# Binding a helical surface of a UPF0346 protein with a nanobody

A surface that mixes carboxylates with exposed hydrocarbon sets a binder a chemical problem: charged groups need polar partners when they lose their water, while nonpolar groups need a close fit. The largely helical site on UPF0346 protein GCM10007140_07770, from Bacillaceae, is such a surface. All structures and outcomes here are computed predictions, plausible but untested by experiment.

Target sequence: MSKSFYHFMMKHRVPGSKKLLEQLANNMYDDHDFPKQSYDYDEVSRYLEMNGSYLLSMSLFDEAWTLYESE

Starting nanobody (VHH): QLQLVESGGGLVQAGGSLRLSCTASGFNYNMGWFRQGPGKEREFVASISRHPGSTYYADSVKGRFTISRDNAKNTLYLQMNSLKSEDTAVYYCAAGKSILEPDLDIEIYWGKGTRVTVSS

Predicted complex (target, then binder):
């Protein structure tokens, strides 16, 4: 993977979107404490479990991670 | 081309149970179940991630349905308990890199469906 998960997700930001992945990207952008340099699933997963009140489900995060791994 | 084949549908009385299966020709995907009732749009039922297997359920089935996967058998399951007439639908297996976000130009593979009829 050539980018961190955060930077991968920033290309999916669409302000005002109703689409789940784009909403997640928007919420991550507004989350100033997000671990922006991480390439590590366990680090990001743990962060979102503890701090990701905006995340609909861990299943949505896992789907976003599948897309990230495919890059 | 990923192939998905559902089975296990049938006629069941309200309050009963049924288990659906979906066999896949490849299994390195996030997977889930959707359903389409008479005169309704296809709706989400449950999902399970490829790894580590995180699950998510529609509110209407939470506590009654259980999604699971067996990677060794390339098989996805939906255990349906306490069935209601409102659960009558054609149930579809879905697989893809993302099944919760249909508008990302990301291909979702669909099975042909299996019919579940819940009689009162």
């Amino acid at each position: 993977m050539s980018k961190s998960f955060y930077h991968f997700m920033m290309k999916h930001r669409v302000p005002g979107s109703k689409k789940l992945l784009e909403q997640l990207a928007n919420n991550m952008y507004d989350d100033h404490d997000f671990p922006k340099q991480s390439y590590d699933y366990d680090e990001v997963s743990r962060y979102l479990e503890m701090n990701g009140s905006y995340l609909l489900s861990m299943s949505l995060f896992d789907e976003a991670w599948t897309l990230y791994e495919s890059e | 081309q990923l192939q998905l084949v559902e089975s296990g549908g049938g006629l069941v009385q309200a309050g009963g149970s049924l288990r659906l299966s979906c066999t896949a020709s490849g299994f390195n995907y996030n997977m889930g179940w959707f359903r389409q009732g008479p005169g309704k749009e296809r709706e989400f039922v449950a999902s399970i991630s490829r790894h580590p297997g995180s699950t998510y359920y529609a509110d209407s089935v939470k506590g009654r349905f259980t999604i699971s996967r067996d990677n060794a058998k390339n098989t996805l399951y939906l255990q349906m308990n306490s069935l209601k007439s409102e659960d009558t639908a054609v149930y579809y297996c879905a697989a893809g890199k993302s099944i919760l976000e249909p508008d990302l130009d990301i291909e979702i593979y669909w099975g042909k469906g299996t019919r579940v009829t819940v009689s009162s």

Residues are numbered sequentially along each chain, without an antibody numbering scheme. Every substitution is in the binder and is made on the running best, initially the starting design.

## The patch around target L20 and L21

Does E101D favour binding or disfavour it?

Result: It favours predicted binding and enters the running best. Like the glutamate, binder D101 hydrogen-bonds to the backbone of target L20 and L21 and rests against K19 and L20, though it gives up packing against L21. Binder K97 also gains a hydrogen bond to target S70. The shorter side chain may hold the same backbone bonds at a smaller cost in flexibility.

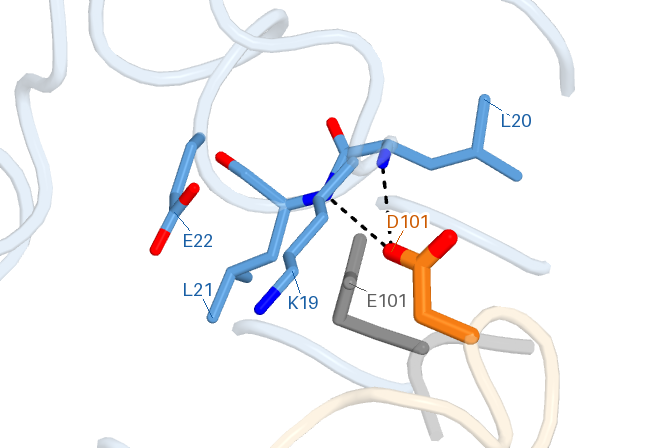
E101D beside target K19, L20, L21 and E22, with the old side chain gray, the new one orange and target residues blue. Each close-up shows one of several predicted models, with close polar atoms joined by dashes; the discussion ignores those that don't recur across predictions.

## The helical face around target D62 and L67

Is binding better after S54R, or not?

Result: Not better; it is predicted to be about the same, and the running best stands. Binder S54 touches target M58 and S59 and hydrogen-bonds to D62. Arginine keeps the M58 contact, forms salt bridges with E49 and D62, and hydrogen-bonds to Y41. Losses elsewhere, including the bond from binder S47 to target S59, may offset these gains.

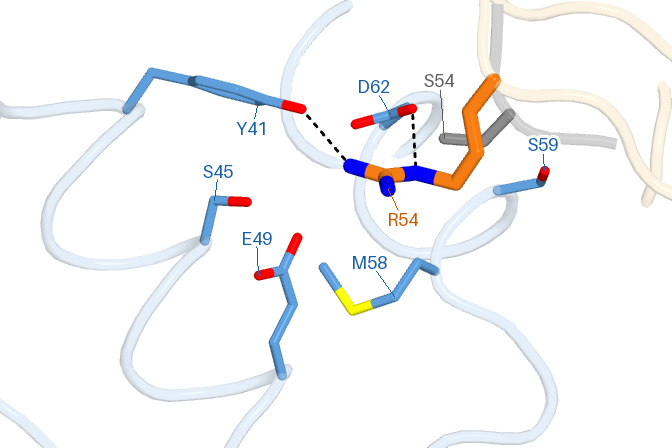
S54R among target Y41, E49, M58, S59 and D62.

Does the variant with S54R and K97L retain, exceed or fall short of the binding of the running best?

Result: It exceeds it in the model, and both substitutions carry forward. Binder R54 again reaches target Y41, E49 and D62. Binder L97 keeps lysine's contacts with target T66 and L67 but loses those with S70. Since S54R alone changes little, K97L appears to supply the gain, at least alongside R54, perhaps because leucine covers this partly nonpolar patch without burying a charge.

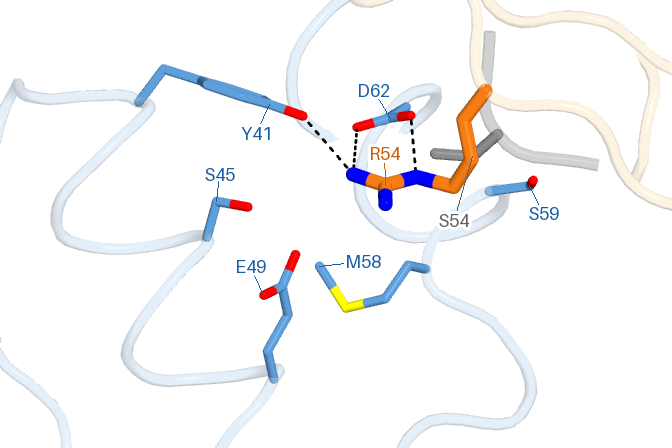
S54R with target Y41, S45, E49, M58 and D62.

At a best estimate, do R54V and L100V together strengthen, weaken or preserve binding?

Result: They weaken it greatly, by this prediction. In the running best, binder R54 pairs with target E49 and D62, while binder L100 lies against target S59 and E63. The variant cannot be placed reliably on the target, so its contacts are unknown and the blame cannot be divided.

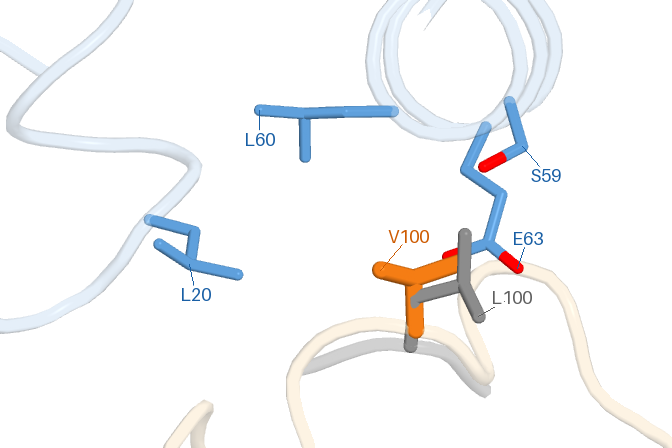
L100V near target L20, S59, L60 and E63.

How would you describe the impact of R54T on binding?

Result: Strongly negative, the model predicts, and again no dependable bound arrangement emerges. Threonine cannot reproduce arginine's salt bridges to target E49 and D62. Yet serine does about as well as arginine in the earlier K97 design, so threonine's branching or the changed background may also matter.

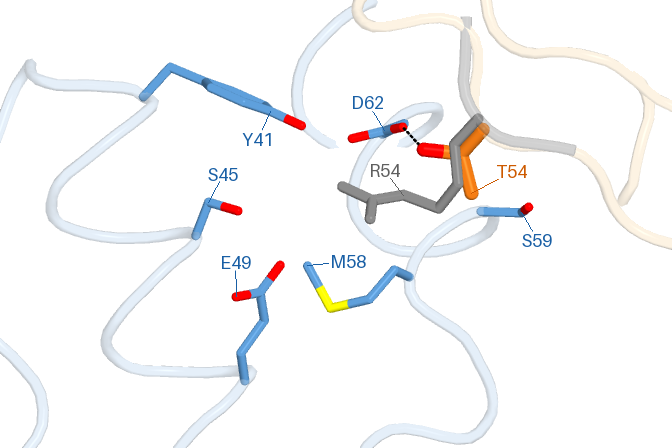
R54T near target Y41, E49, M58 and D62.

Would S98A with L100V hurt how this binder sticks to the target?

Result: Yes, the pair is predicted to hurt badly. Binder A98 lacks the hydroxyl that bonds to target E63. Binder V100 keeps the backbone hydrogen bond to E63 but no longer reaches target S59. This variant alone cannot show which loss matters.

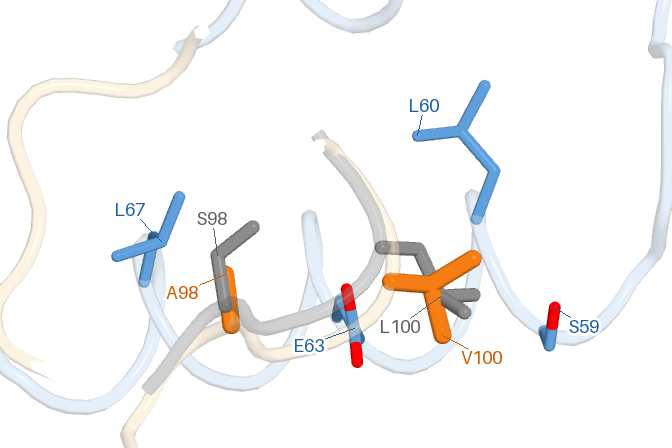
L100V and S98A beside target S59, L60, E63 and L67.

Does S98A alone favour binding or disfavour it?

Result: Neither, it seems from the model, so S98 stays. Alanine loses the hydrogen bond to target E63 but still touches that residue and adds contact with L67. The hydroxyl therefore looks dispensable, which points to L100V as the damaging half of the previous pair, possibly because valine is too short.

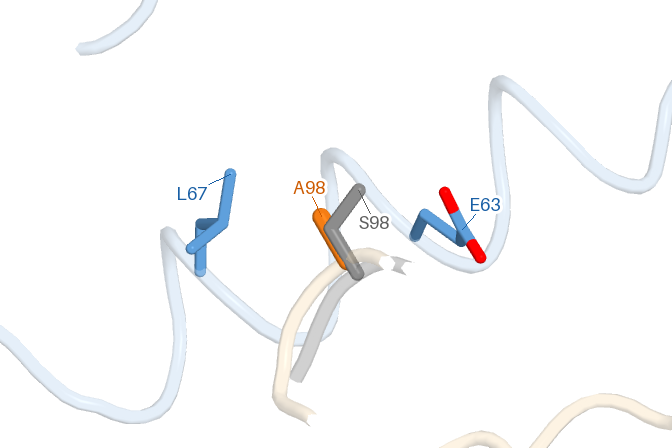
S98A beside target E63 and L67.

Is binding better after H51Y and R54T, or not?

Result: Not. It is predicted to be far worse. Binder Y51 leans on target Y41 as histidine does. Binder T54 touches target M58 and hydrogen-bonds to D62, but the salt bridges and the bond to Y41 are gone. R54T is very damaging alone, and tyrosine does not make up the loss.

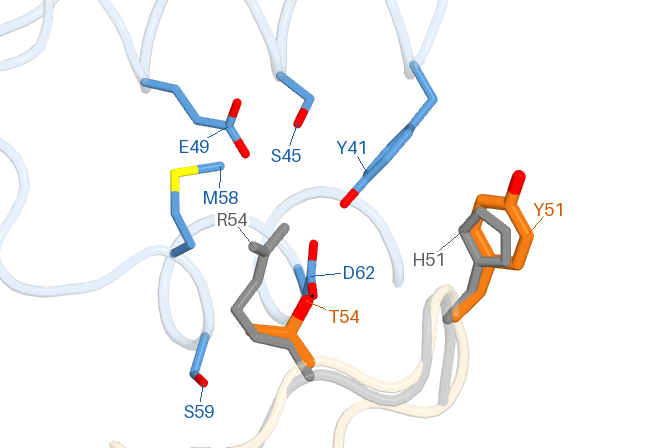
R54T and H51Y among target Y41, E49, M58 and D62.

Does the L97F variant retain, exceed or fall short of the binding of the running best?

Result: Its computed binding falls short. Phenylalanine keeps leucine's contacts with target T66 and L67 and adds S70, so the contacts do not explain the decline. A rigid ring may fit this helix surface less comfortably.

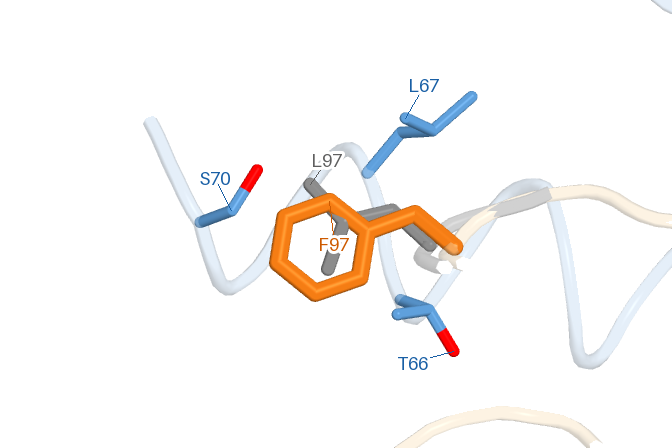
L97F against target T66, L67 and S70.

## Between the target's leucines and E63

Would you expect S98K with D101H to strengthen, weaken or preserve binding?

Result: The pair is expected to weaken it sharply. Binder K98 touches target E63 and L67 without serine's hydrogen bond. Binder H101 gives up aspartate's bonds to the backbone of target L20 and L21, bonding instead to S57, S59, L60 and E63. Binder S49 also loses its bond to target D62. New hydrogen bonds need not repay those they displace, though neither substitution is isolated here.

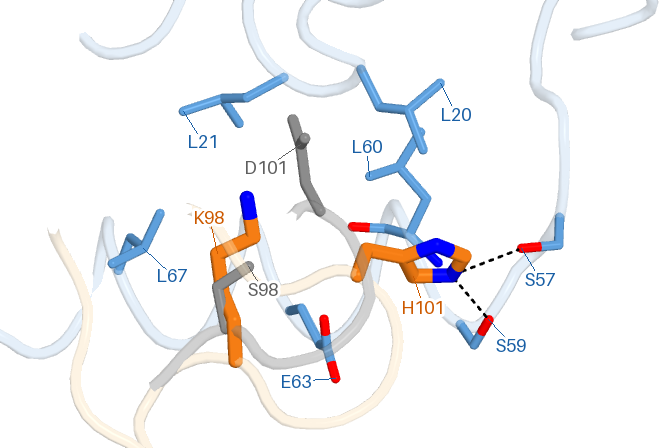
D101H and S98K among target L20, L21, S57, S59, L60, E63 and L67.

What is the impact of D101V on binding?

Result: Negative, according to the model. Valine cannot make aspartate's hydrogen bonds to the backbone of target L20 and L21, and it only grazes L20, L21, L60 and E63. It seems to surrender a polar anchor for little packing in return.

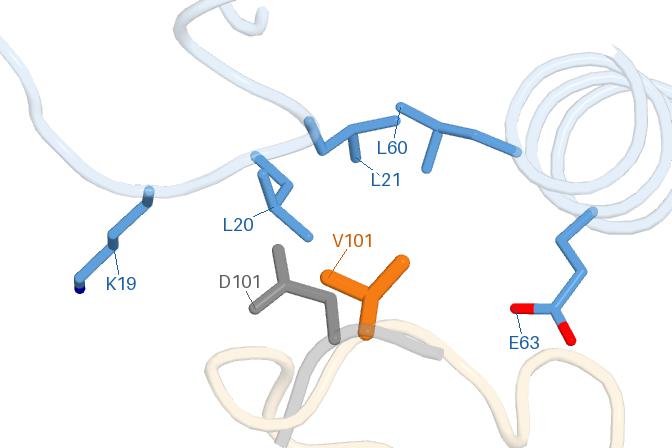
D101V near target K19, L20, L21, L60 and E63.

## The target's acidic residues and their neighbours

Would R54K hurt the binder's hold on the target?

Result: Yes, it is predicted to hurt severely, leaving no trustworthy model of the complex. Lysine keeps the positive charge, so charge alone is insufficient. Arginine's broad, flat guanidinium group may span target Y41, E49 and D62 in a way that lysine's amine cannot.

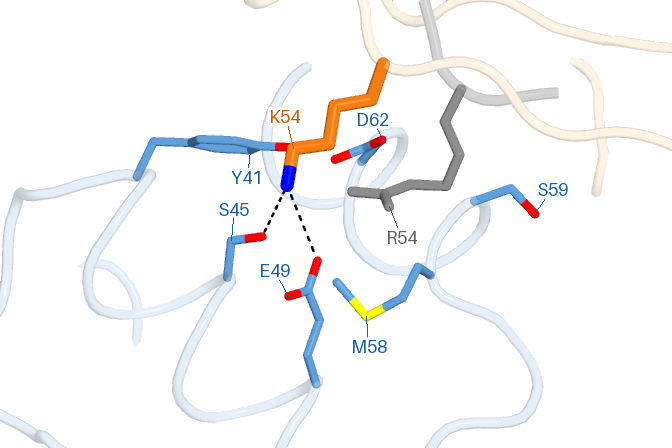
R54K near target Y41, E49, M58 and D62.

Do N30D and Y56D together favour binding or disfavour it?

Result: They strongly disfavour predicted binding, and the binder's placement becomes uncertain. In the running best, binder N30 touches target E63 and hydrogen-bonds to T66, while binder Y56 covers target S57 and S59. Adding carboxylates near an acidic face plausibly causes repulsion, but losing the ring could also contribute.

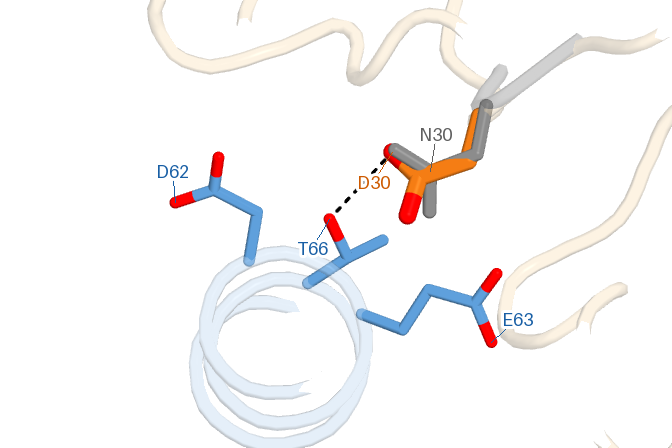
N30D near target D62, E63 and T66.

Is binding better after I99L, or not?

Result: No, modelled binding is worse. Either residue hydrogen-bonds to target E63 through its backbone. Elsewhere, binder R54 loses its salt bridge to target E49, and binder N30 and S98 lose packing against E63. Isoleucine may therefore act indirectly, by shaping its loop.

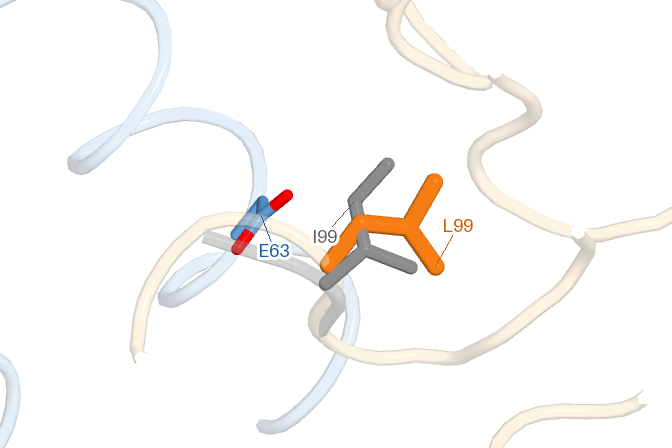
I99L beside target E63.

## The leucine patch and the surrounding rim

Does the variant with Y56F and D101F retain, exceed or fall short of the binding of the running best?

Result: It is predicted to exceed it, and both substitutions carry forward. Binder F56 keeps tyrosine's contacts with target S57 and S59. Binder F101 trades aspartate's hydrogen bonds for packing against target L20, L21, L60, E63 and A64. The ring may fill a largely nonpolar patch that valine only brushes, although neither substitution is tested alone.

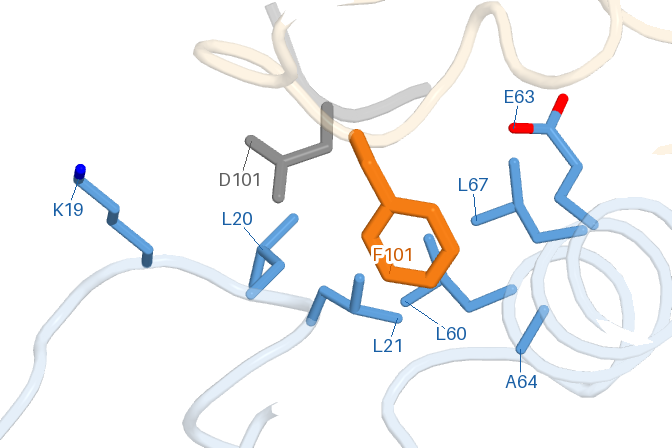
D101F among target L20, L21, L60, E63 and A64.

What is your best estimate: does S98N strengthen, weaken or preserve binding?

Result: It weakens it, by the computed estimate. Serine's hydrogen bond to target E63 gives way to glancing contact with E63 and L67. Alanine loses that bond harmlessly in an earlier design, so asparagine's extra bulk is the likelier cause.

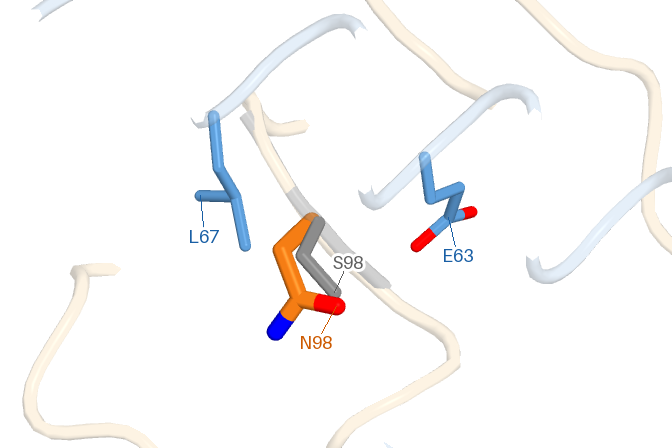
S98N beside target E63 and L67.

How would you describe the impact of P52A on binding?

Result: Most likely negative, going by the prediction, so P52 stays. Proline and alanine both make only faint contact with target Y41 and D62, and new contacts elsewhere do not explain the drop. Proline may help by stiffening the loop that carries binder R54.

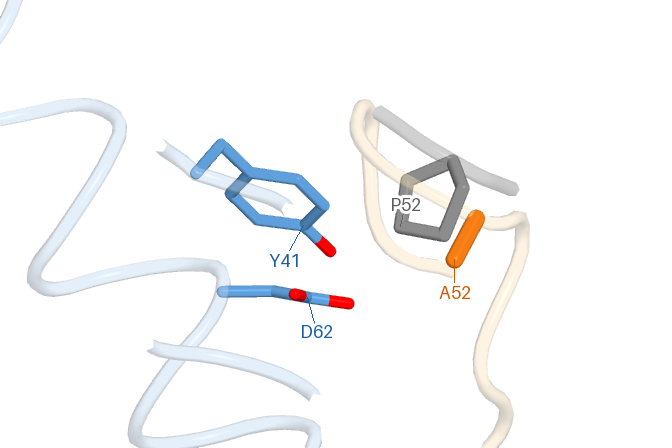
P52A near target Y41 and D62.

## The whole interface

The overall best design carries S54R, Y56F, K97L and E101F, and is predicted to bind far better than the start, with a confidently modelled interface.

Final sequence: QLQLVESGGGLVQAGGSLRLSCTASGFNYNMGWFRQGPGKEREFVASISRHPGRTFYADSVKGRFTISRDNAKNTLYLQMNSLKSEDTAVYYCAAGLSILFPDLDIEIYWGKGTRVTVSS

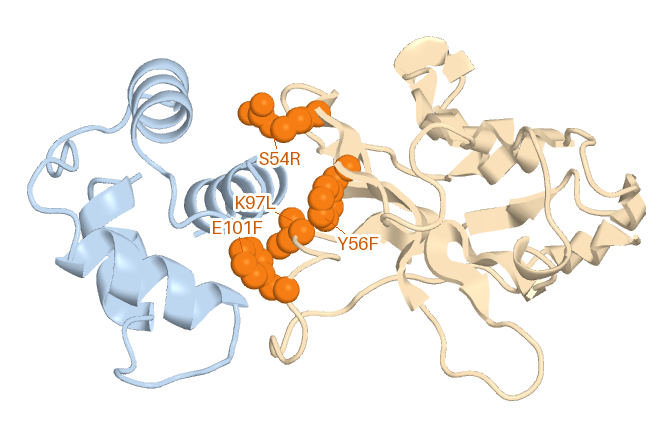
The final complex, with the target pale blue, the binder pale orange and side chains that differ from the start as orange spheres.

The predictions favour a binder that offers polar partners to the target's acids and hydrocarbon to its leucines. On the polar side, binder R54 spans target Y41, E49 and D62. Binder S49 bonds to target D62, binder R50 to target E69, and binder N30 to target T66, while the binder backbone at 99 and 100 holds target E63.

On the nonpolar side, they favour leucine at binder positions 97 and 100, and phenylalanine at 101 together with phenylalanine at 56. Aspartate at 101 is a polar alternative that engages the target's backbone. Position 98 suits a small side chain, and I99 and P52 seem worth keeping for loop shape.

The changes to avoid, by these predictions, are threonine or lysine at binder position 54, valine at 100 or 101, phenylalanine at 97, larger residues at 98, and paired acids at 30 and 56.